# Editing an antibody Fv against nucleoid-associated protein COA43_06135

The target was nucleoid-associated protein COA43_06135 from Pseudomonadota.

Target sequence (residues cited without a prefix): MKDIMGLMKQAKTMQEKMEHAKAQVADLVAEGNSGGGLVRLTISGEGHMQSLKIDPVLVDKDEIEILEDLVIAAFHDAKVKMDQKQQETMKSAMGDLQLPPGLDMPF

Starting Fv (heavy chain H:, light chain L:, each numbered sequentially): VH: QITLKESGPTLVKPTQTLTLTCTFSGFLSRLDRLFVSWIRQPPGKALEWLASIIYEKFNTNNPSLKSRLTVTKDTSKNQVVLTMTNMDPVDTATYYCARAPIVTRYGDSPDVWGQGTLVTVSS VL: DIQMTQSPSSLSTSVGDRVTITCRASQGIDNYLAWYQQKPGKAPKLLIYAASRLQSGVASRFSGSGSGTDFTFTISSLQPEDVATYFCQQADSFPFTFGQGTKLEIK

All structures and binding outcomes here were computed, and none was measured in an assay.

## Step 1: H:Thr60→Phe + L:Tyr32→Arg

H:Thr60 had no lasting target contact, whereas L:Tyr32 rested against Asn33 and Asp77 and hydrogen-bonded to Asp77, Lys81 and the Asn33 backbone. For this variant, predicted binding strength shrank, so the starting design remained the parent sequence.

H:Phe60 reached Leu38. L:Arg32 formed salt bridges with Glu31 and Asp77 but sat near the positive Arg40 and Lys81. Repulsion and the loss of tyrosine's bonds may have outweighed the gains, though neither edit was tested alone.

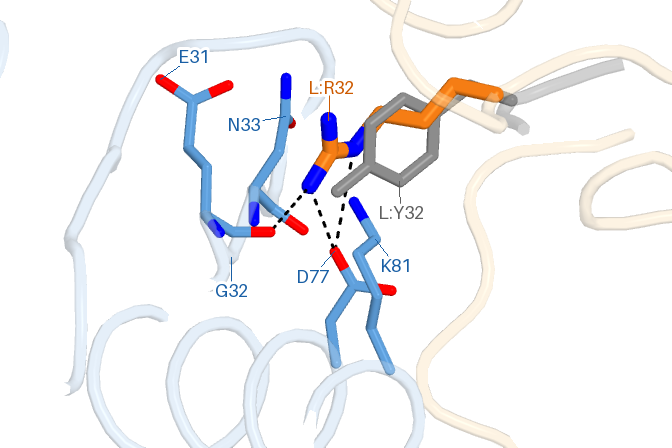
L:Tyr32→Arg near Glu31, Asn33, Asp77 and Lys81, with the old side chain gray, the new one orange and target residues blue. In every panel, a dashed line is a polar contact in that particular model; the text follows the consensus of the predictions, so the two can differ.

## Step 2: H:Phe35→Gln + L:Phe94→Asn

H:Phe35 grazed Gly35, while L:Phe94 covered Gly35, Gly36 and Leu38 and shared a backbone hydrogen bond with Gly36. Per the model, the pair probably did not alter affinity, and it was set aside.

H:Gln35 made no stable contact, and L:Asn94 only brushed Gly36. The contacts did not explain why these losses cost so little.

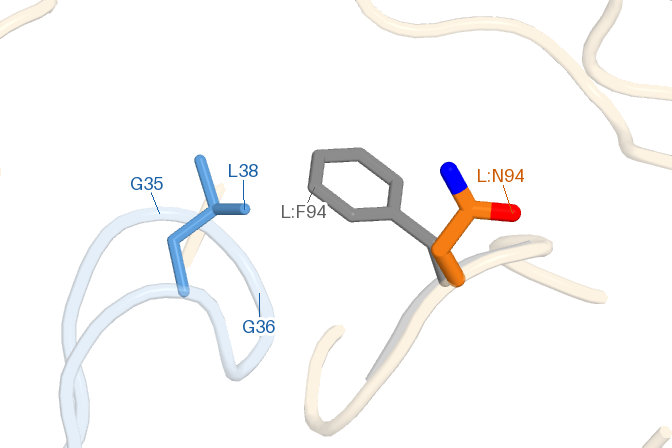
L:Phe94→Asn beside Gly35, Gly36 and Leu38.

## Step 3: H:Arg105→Glu + L:Asn31→Ser

H:Arg105 and L:Asn31 had only glancing contact with His76 and Lys81, respectively. After these edits, predicted affinity was about the same, and the parent sequence stood.

H:Glu105 settled against Val80, and L:Ser31 still skimmed Lys81. Tolerance of a charge reversal suggested that the charge at H:105 mattered little.

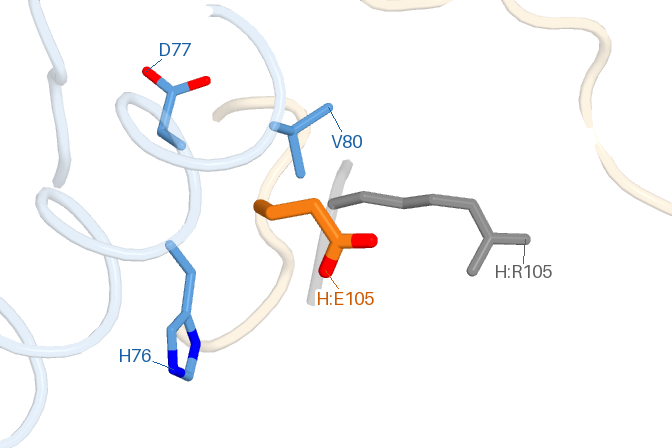
H:Arg105→Glu near His76, Asp77 and Val80.

## Step 4: L:Tyr32→His

This edit changed only the tyrosine linking Asn33, Asp77 and Lys81. Relative to the parent sequence, it seemed to disfavor complex formation in the model and was dropped.

L:His32 still lay against Asn33 and hydrogen-bonded to Asp77 and Lys81, but lost the Asn33 backbone bond and the packing against Asp77. The smaller ring probably could not span all the partners that tyrosine's ring and hydroxyl reached.

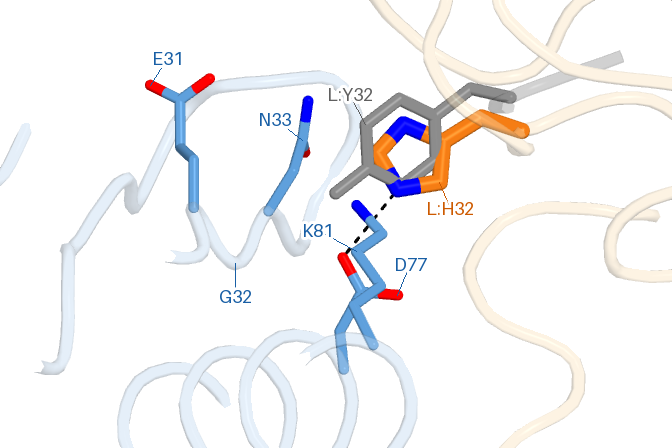
L:Tyr32→His among Glu31, Asn33, Asp77 and Lys81.

## Step 5: H:Tyr55→Ser + L:Phe94→Arg

H:Tyr55 lay against Glu65 and Ile66 and hydrogen-bonded to Asp69; L:Phe94 covered Gly35, Gly36 and Leu38. Under these edits, computed affinity moved upward, and both entered the parent sequence.

H:Ser55 only grazed Glu63 and Ile66, while L:Arg94 hydrogen-bonded to the Gly35 backbone. Elsewhere, H:Phe35 gained packing against Leu38 and Leu70, and H:Lys57 a salt bridge with Asp62. Removing a bulky ring may have let the heavy chain resettle, and arginine may have suited the glycine loop's exposed backbone, but their contributions could not be separated.

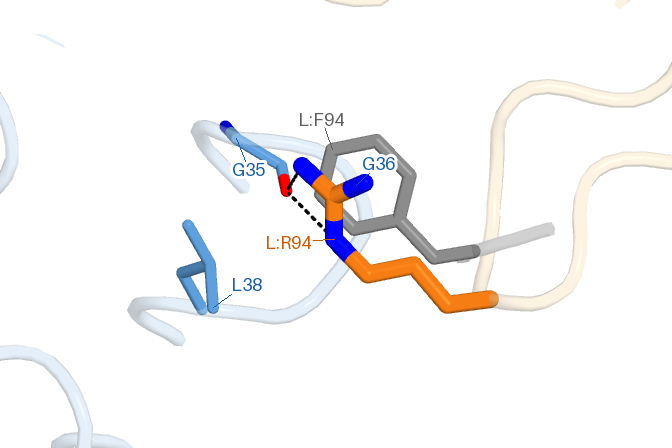
L:Phe94→Arg beside Gly35, Gly36 and Leu38.

## Step 6: L:Asp30→Ser + L:Arg53→Asn

L:Asp30 formed a salt bridge with Lys81, and L:Arg53 skimmed Val80 and Gln84. With these edits, the complex was expected to form about as readily, so neither was kept.

L:Ser30 hydrogen-bonded to Lys81, while L:Asn53 had no regular partner. The hydrogen bond may have substituted adequately for the salt bridge.

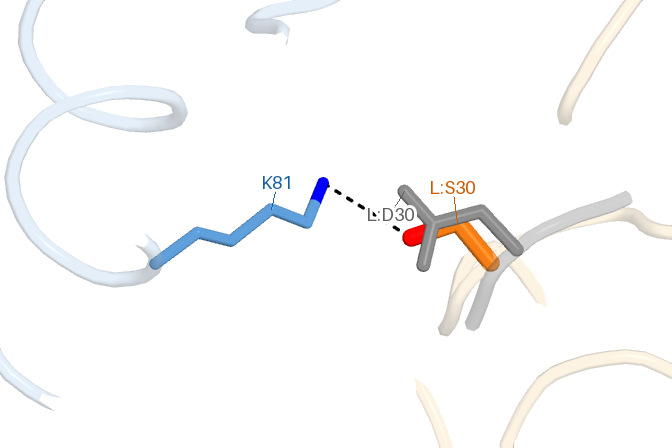
L:Asp30→Ser next to Lys81.

## Step 7: H:Asp108→Asn

H:Asp108 rested against Gly35. For this variant, predicted binding strength persisted at about the same level, and the parent sequence was retained.

H:Asn108 bonded to the Gly35 backbone, while L:Arg94 traded its own bond there for a salt bridge with Asp55. L:Asp30 also came near the like-charged Glu31. These exchanges plausibly cancelled out.

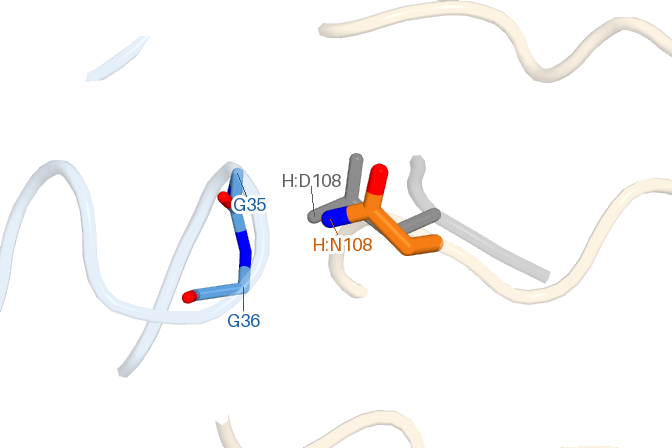
H:Asp108→Asn beside Gly35 and Gly36.

## Step 8: L:Tyr32→Asn + L:Asp92→Thr

L:Tyr32 held Asn33, Asp77 and Lys81. L:Asp92 formed a salt bridge with Arg40 and bonded through its backbone to Asn33, Gly37 and Arg40. After these edits, modelled affinity was lower, and both were discarded.

L:Asn32 scarcely reached tyrosine's partners. L:Thr92 added a hydrogen bond to Asn33 but lost the salt bridge and the Gly37 bond, and H:Phe58 lost its packing against Leu58. Either edit could have hurt by thinning this polar network.

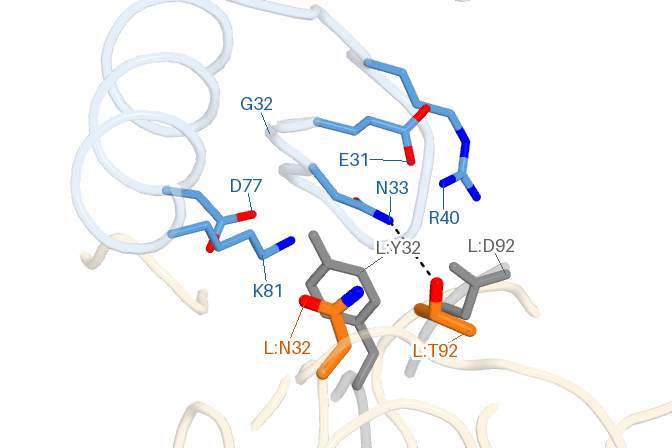
L:Tyr32→Asn + L:Asp92→Thr near Asn33, Arg40, Asp77 and Lys81.

## Step 9: H:Asn59→Ile + H:Tyr106→Leu

H:Asn59 brushed Val57, and H:Tyr106 brushed Asp77. Per the model, the edits probably left affinity unchanged, and they were not adopted.

H:Ile59 remained at the edge of Val57, and H:Leu106 found no lasting contact. Hydrophobic side chains help mainly when buried, which these apparently were not.

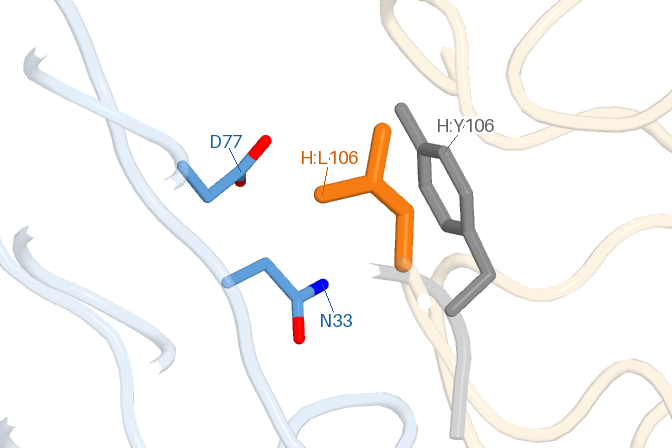
H:Tyr106→Leu near Asn33 and Asp77.

## Step 10: L:Ala91→Ser

L:Ala91 lightly touched Asn33 and Gly36. Relative to the parent sequence, serine seemed to leave predicted complex formation unaffected, so alanine stayed.

L:Ser91 made the same faint contacts, and neighboring L:Ser93 gained a hydrogen bond to Arg40. That bond may have offered little over bonding to water.

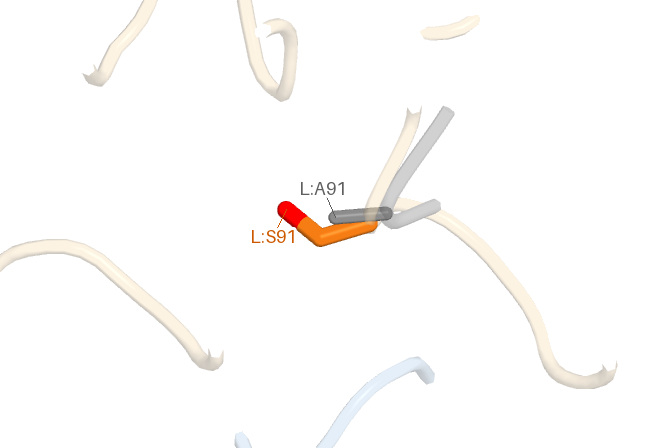
L:Ala91→Ser, with no target residue near enough to draw.

## Step 11: L:Tyr32→Gln + L:Arg94→Asn

L:Tyr32 engaged Asn33, Asp77 and Lys81, while L:Arg94 bonded to the Gly35 backbone. Under these edits, predicted affinity moved sharply downward, and the parent sequence stood.

The model could not place this binder reliably, so its new contacts were unknown. Removing two light-chain footholds together was a plausible cause.

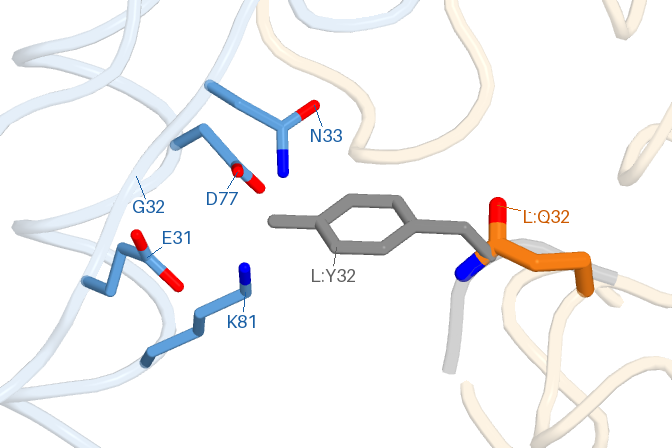
L:Tyr32→Gln with Glu31, Asn33, Asp77 and Lys81.

## Step 12: H:Lys57→Tyr + L:Arg94→Thr

H:Lys57 formed salt bridges with Asp60 and Asp62, and L:Arg94 held the Gly35 backbone. With both replaced, the complex was expected to form less readily, and the pair was dropped.

H:Tyr57 merely grazed Glu63, while L:Thr94 shared a backbone hydrogen bond with Gly36. Losing positive charge beside an acidic loop probably contributed, although the arginine replacement could also have mattered.

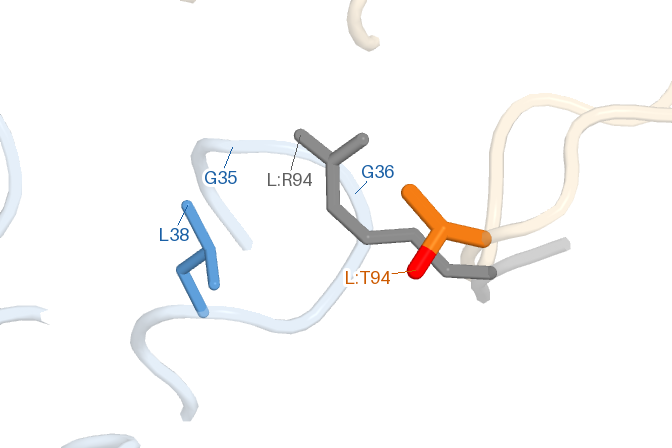
L:Arg94→Thr beside Gly35, Gly36 and Leu38.

## Step 13: H:Arg33→Tyr + L:Ala91→Leu

H:Arg33 formed salt bridges with Glu65 and Asp69, whereas L:Ala91 skimmed Asn33 and Gly36. For this variant, computed binding strength shrank, and neither edit was kept.

H:Tyr33 had no stable contact, L:Leu91 stayed marginal, and H:Phe35 lost its packing against Leu38 and Leu70. Arginine may have held the heavy chain against the acidic helix, though an effect of leucine's bulk could not be excluded.

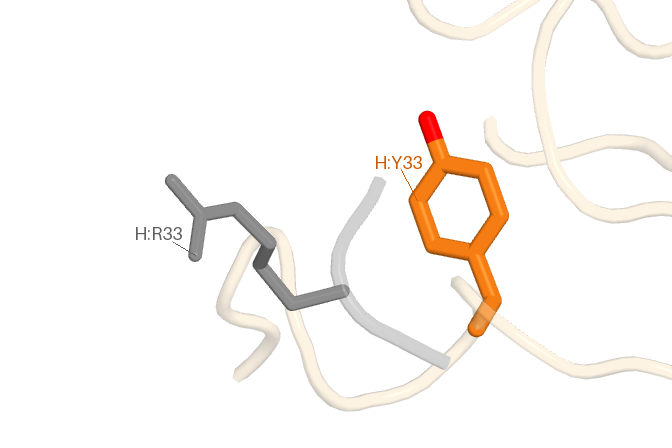
H:Arg33→Tyr, with the old binder overlaid on the new pose and no target residue near enough to draw.

## Step 14: H:Phe58→Ile

H:Phe58 lay against Val57, Leu58, Asp60, Glu63 and Ile66. Per the model, isoleucine probably boosted affinity, and it joined the parent sequence.

H:Ile58 retained Leu58, Glu63 and Ile66, and L:Asn31 gained a hydrogen bond to Lys81. Despite touching less of the target, the compact, branched side chain may have fitted this partly hydrophobic surface better.

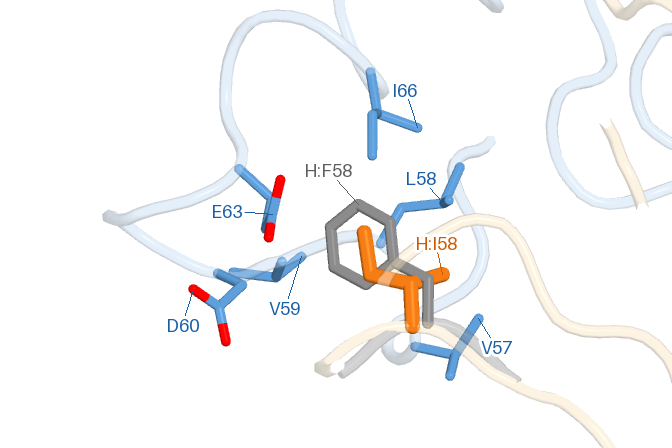
H:Phe58→Ile among Val57, Leu58, Asp60, Glu63 and Ile66.

## Step 15: H:Tyr106→Lys + H:Asp108→Gly

H:Tyr106 and H:Asp108 only just reached Asp77 and Gly36, respectively. After these edits, expected affinity was essentially the same, and the parent sequence was retained.

H:Lys106 found no steady partner, and H:Gly108 still brushed Gly36. Both original side chains seemed to contribute little.

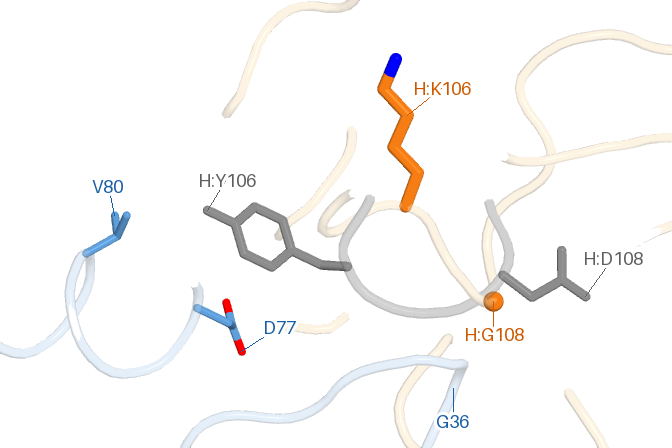
H:Tyr106→Lys + H:Asp108→Gly near Gly36, Asp77 and Val80.

## Step 16: H:Leu31→Lys + H:Thr60→Leu

H:Leu31 had no sustained contact, while H:Thr60 now rested against Val57. Under these edits, predicted affinity did not move appreciably, and they were not carried forward.

H:Lys31 remained unengaged. H:Leu60 reached both Leu38 and Val57, but H:Phe35 lost its packing against Leu70 and L:Arg94 a bond to the Gly36 backbone. Gains and losses probably balanced.

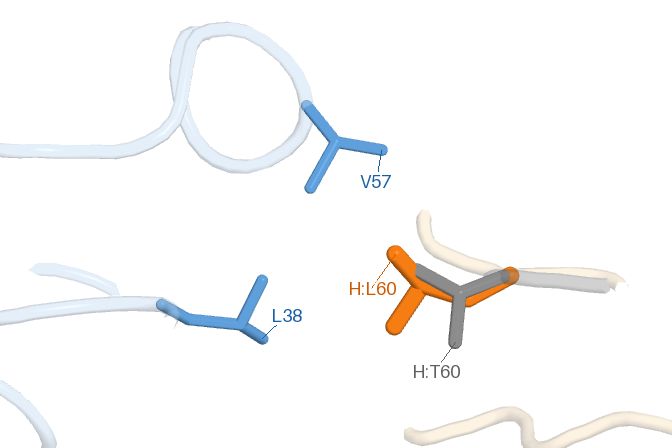
H:Thr60→Leu beside Leu38 and Val57.

## The resulting design and what the target wanted

The best design carried H:Tyr55→Ser + H:Phe58→Ile + L:Phe94→Arg. It was predicted to bind far better than the starting Fv, with moderate confidence in its modelled interface.

Final sequence: VH: QITLKESGPTLVKPTQTLTLTCTFSGFLSRLDRLFVSWIRQPPGKALEWLASIISEKINTNNPSLKSRLTVTKDTSKNQVVLTMTNMDPVDTATYYCARAPIVTRYGDSPDVWGQGTLVTVSS VL: DIQMTQSPSSLSTSVGDRVTITCRASQGIDNYLAWYQQKPGKAPKLLIYAASRLQSGVASRFSGSGSGTDFTFTISSLQPEDVATYFCQQADSRPFTFGQGTKLEIK

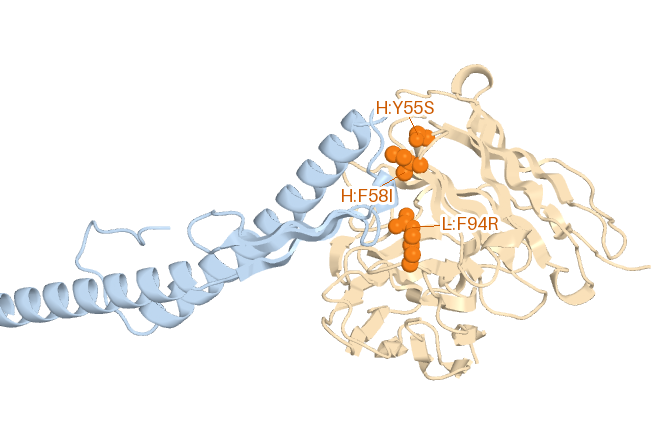
The whole final complex, with the target pale blue, the binder pale orange and side chains differing from the start as orange spheres.

On the light chain, the predictions favored tyrosine at L:32, spanning Asn33, Asp77 and Lys81. Every variant that replaced it fared worse, including the lone histidine edit. They also favored L:Asp92 opposite Arg40 and L:Arg94 bonding to the backbone of Gly35 and Gly36, although that evidence came from paired edits.

On the heavy chain, the predictions favored a compact hydrophobic residue at H:58 against Leu58 and Ile66. Paired edits also supported a small polar residue at H:55 near Glu63, and positive charges at H:33 and H:57 facing Asp69 and Asp62, respectively. H:Phe35, H:Ile54 and H:Ile102 supplied further hydrophobic contact across Leu38, Ile66 and Leu70.

The changes to avoid, by these predictions, were replacing L:Tyr32 and stripping the charges at H:33, H:57, L:92 or L:94. Edits at the fringe, including H:31, H:59, H:105, H:106 and L:53, offered little.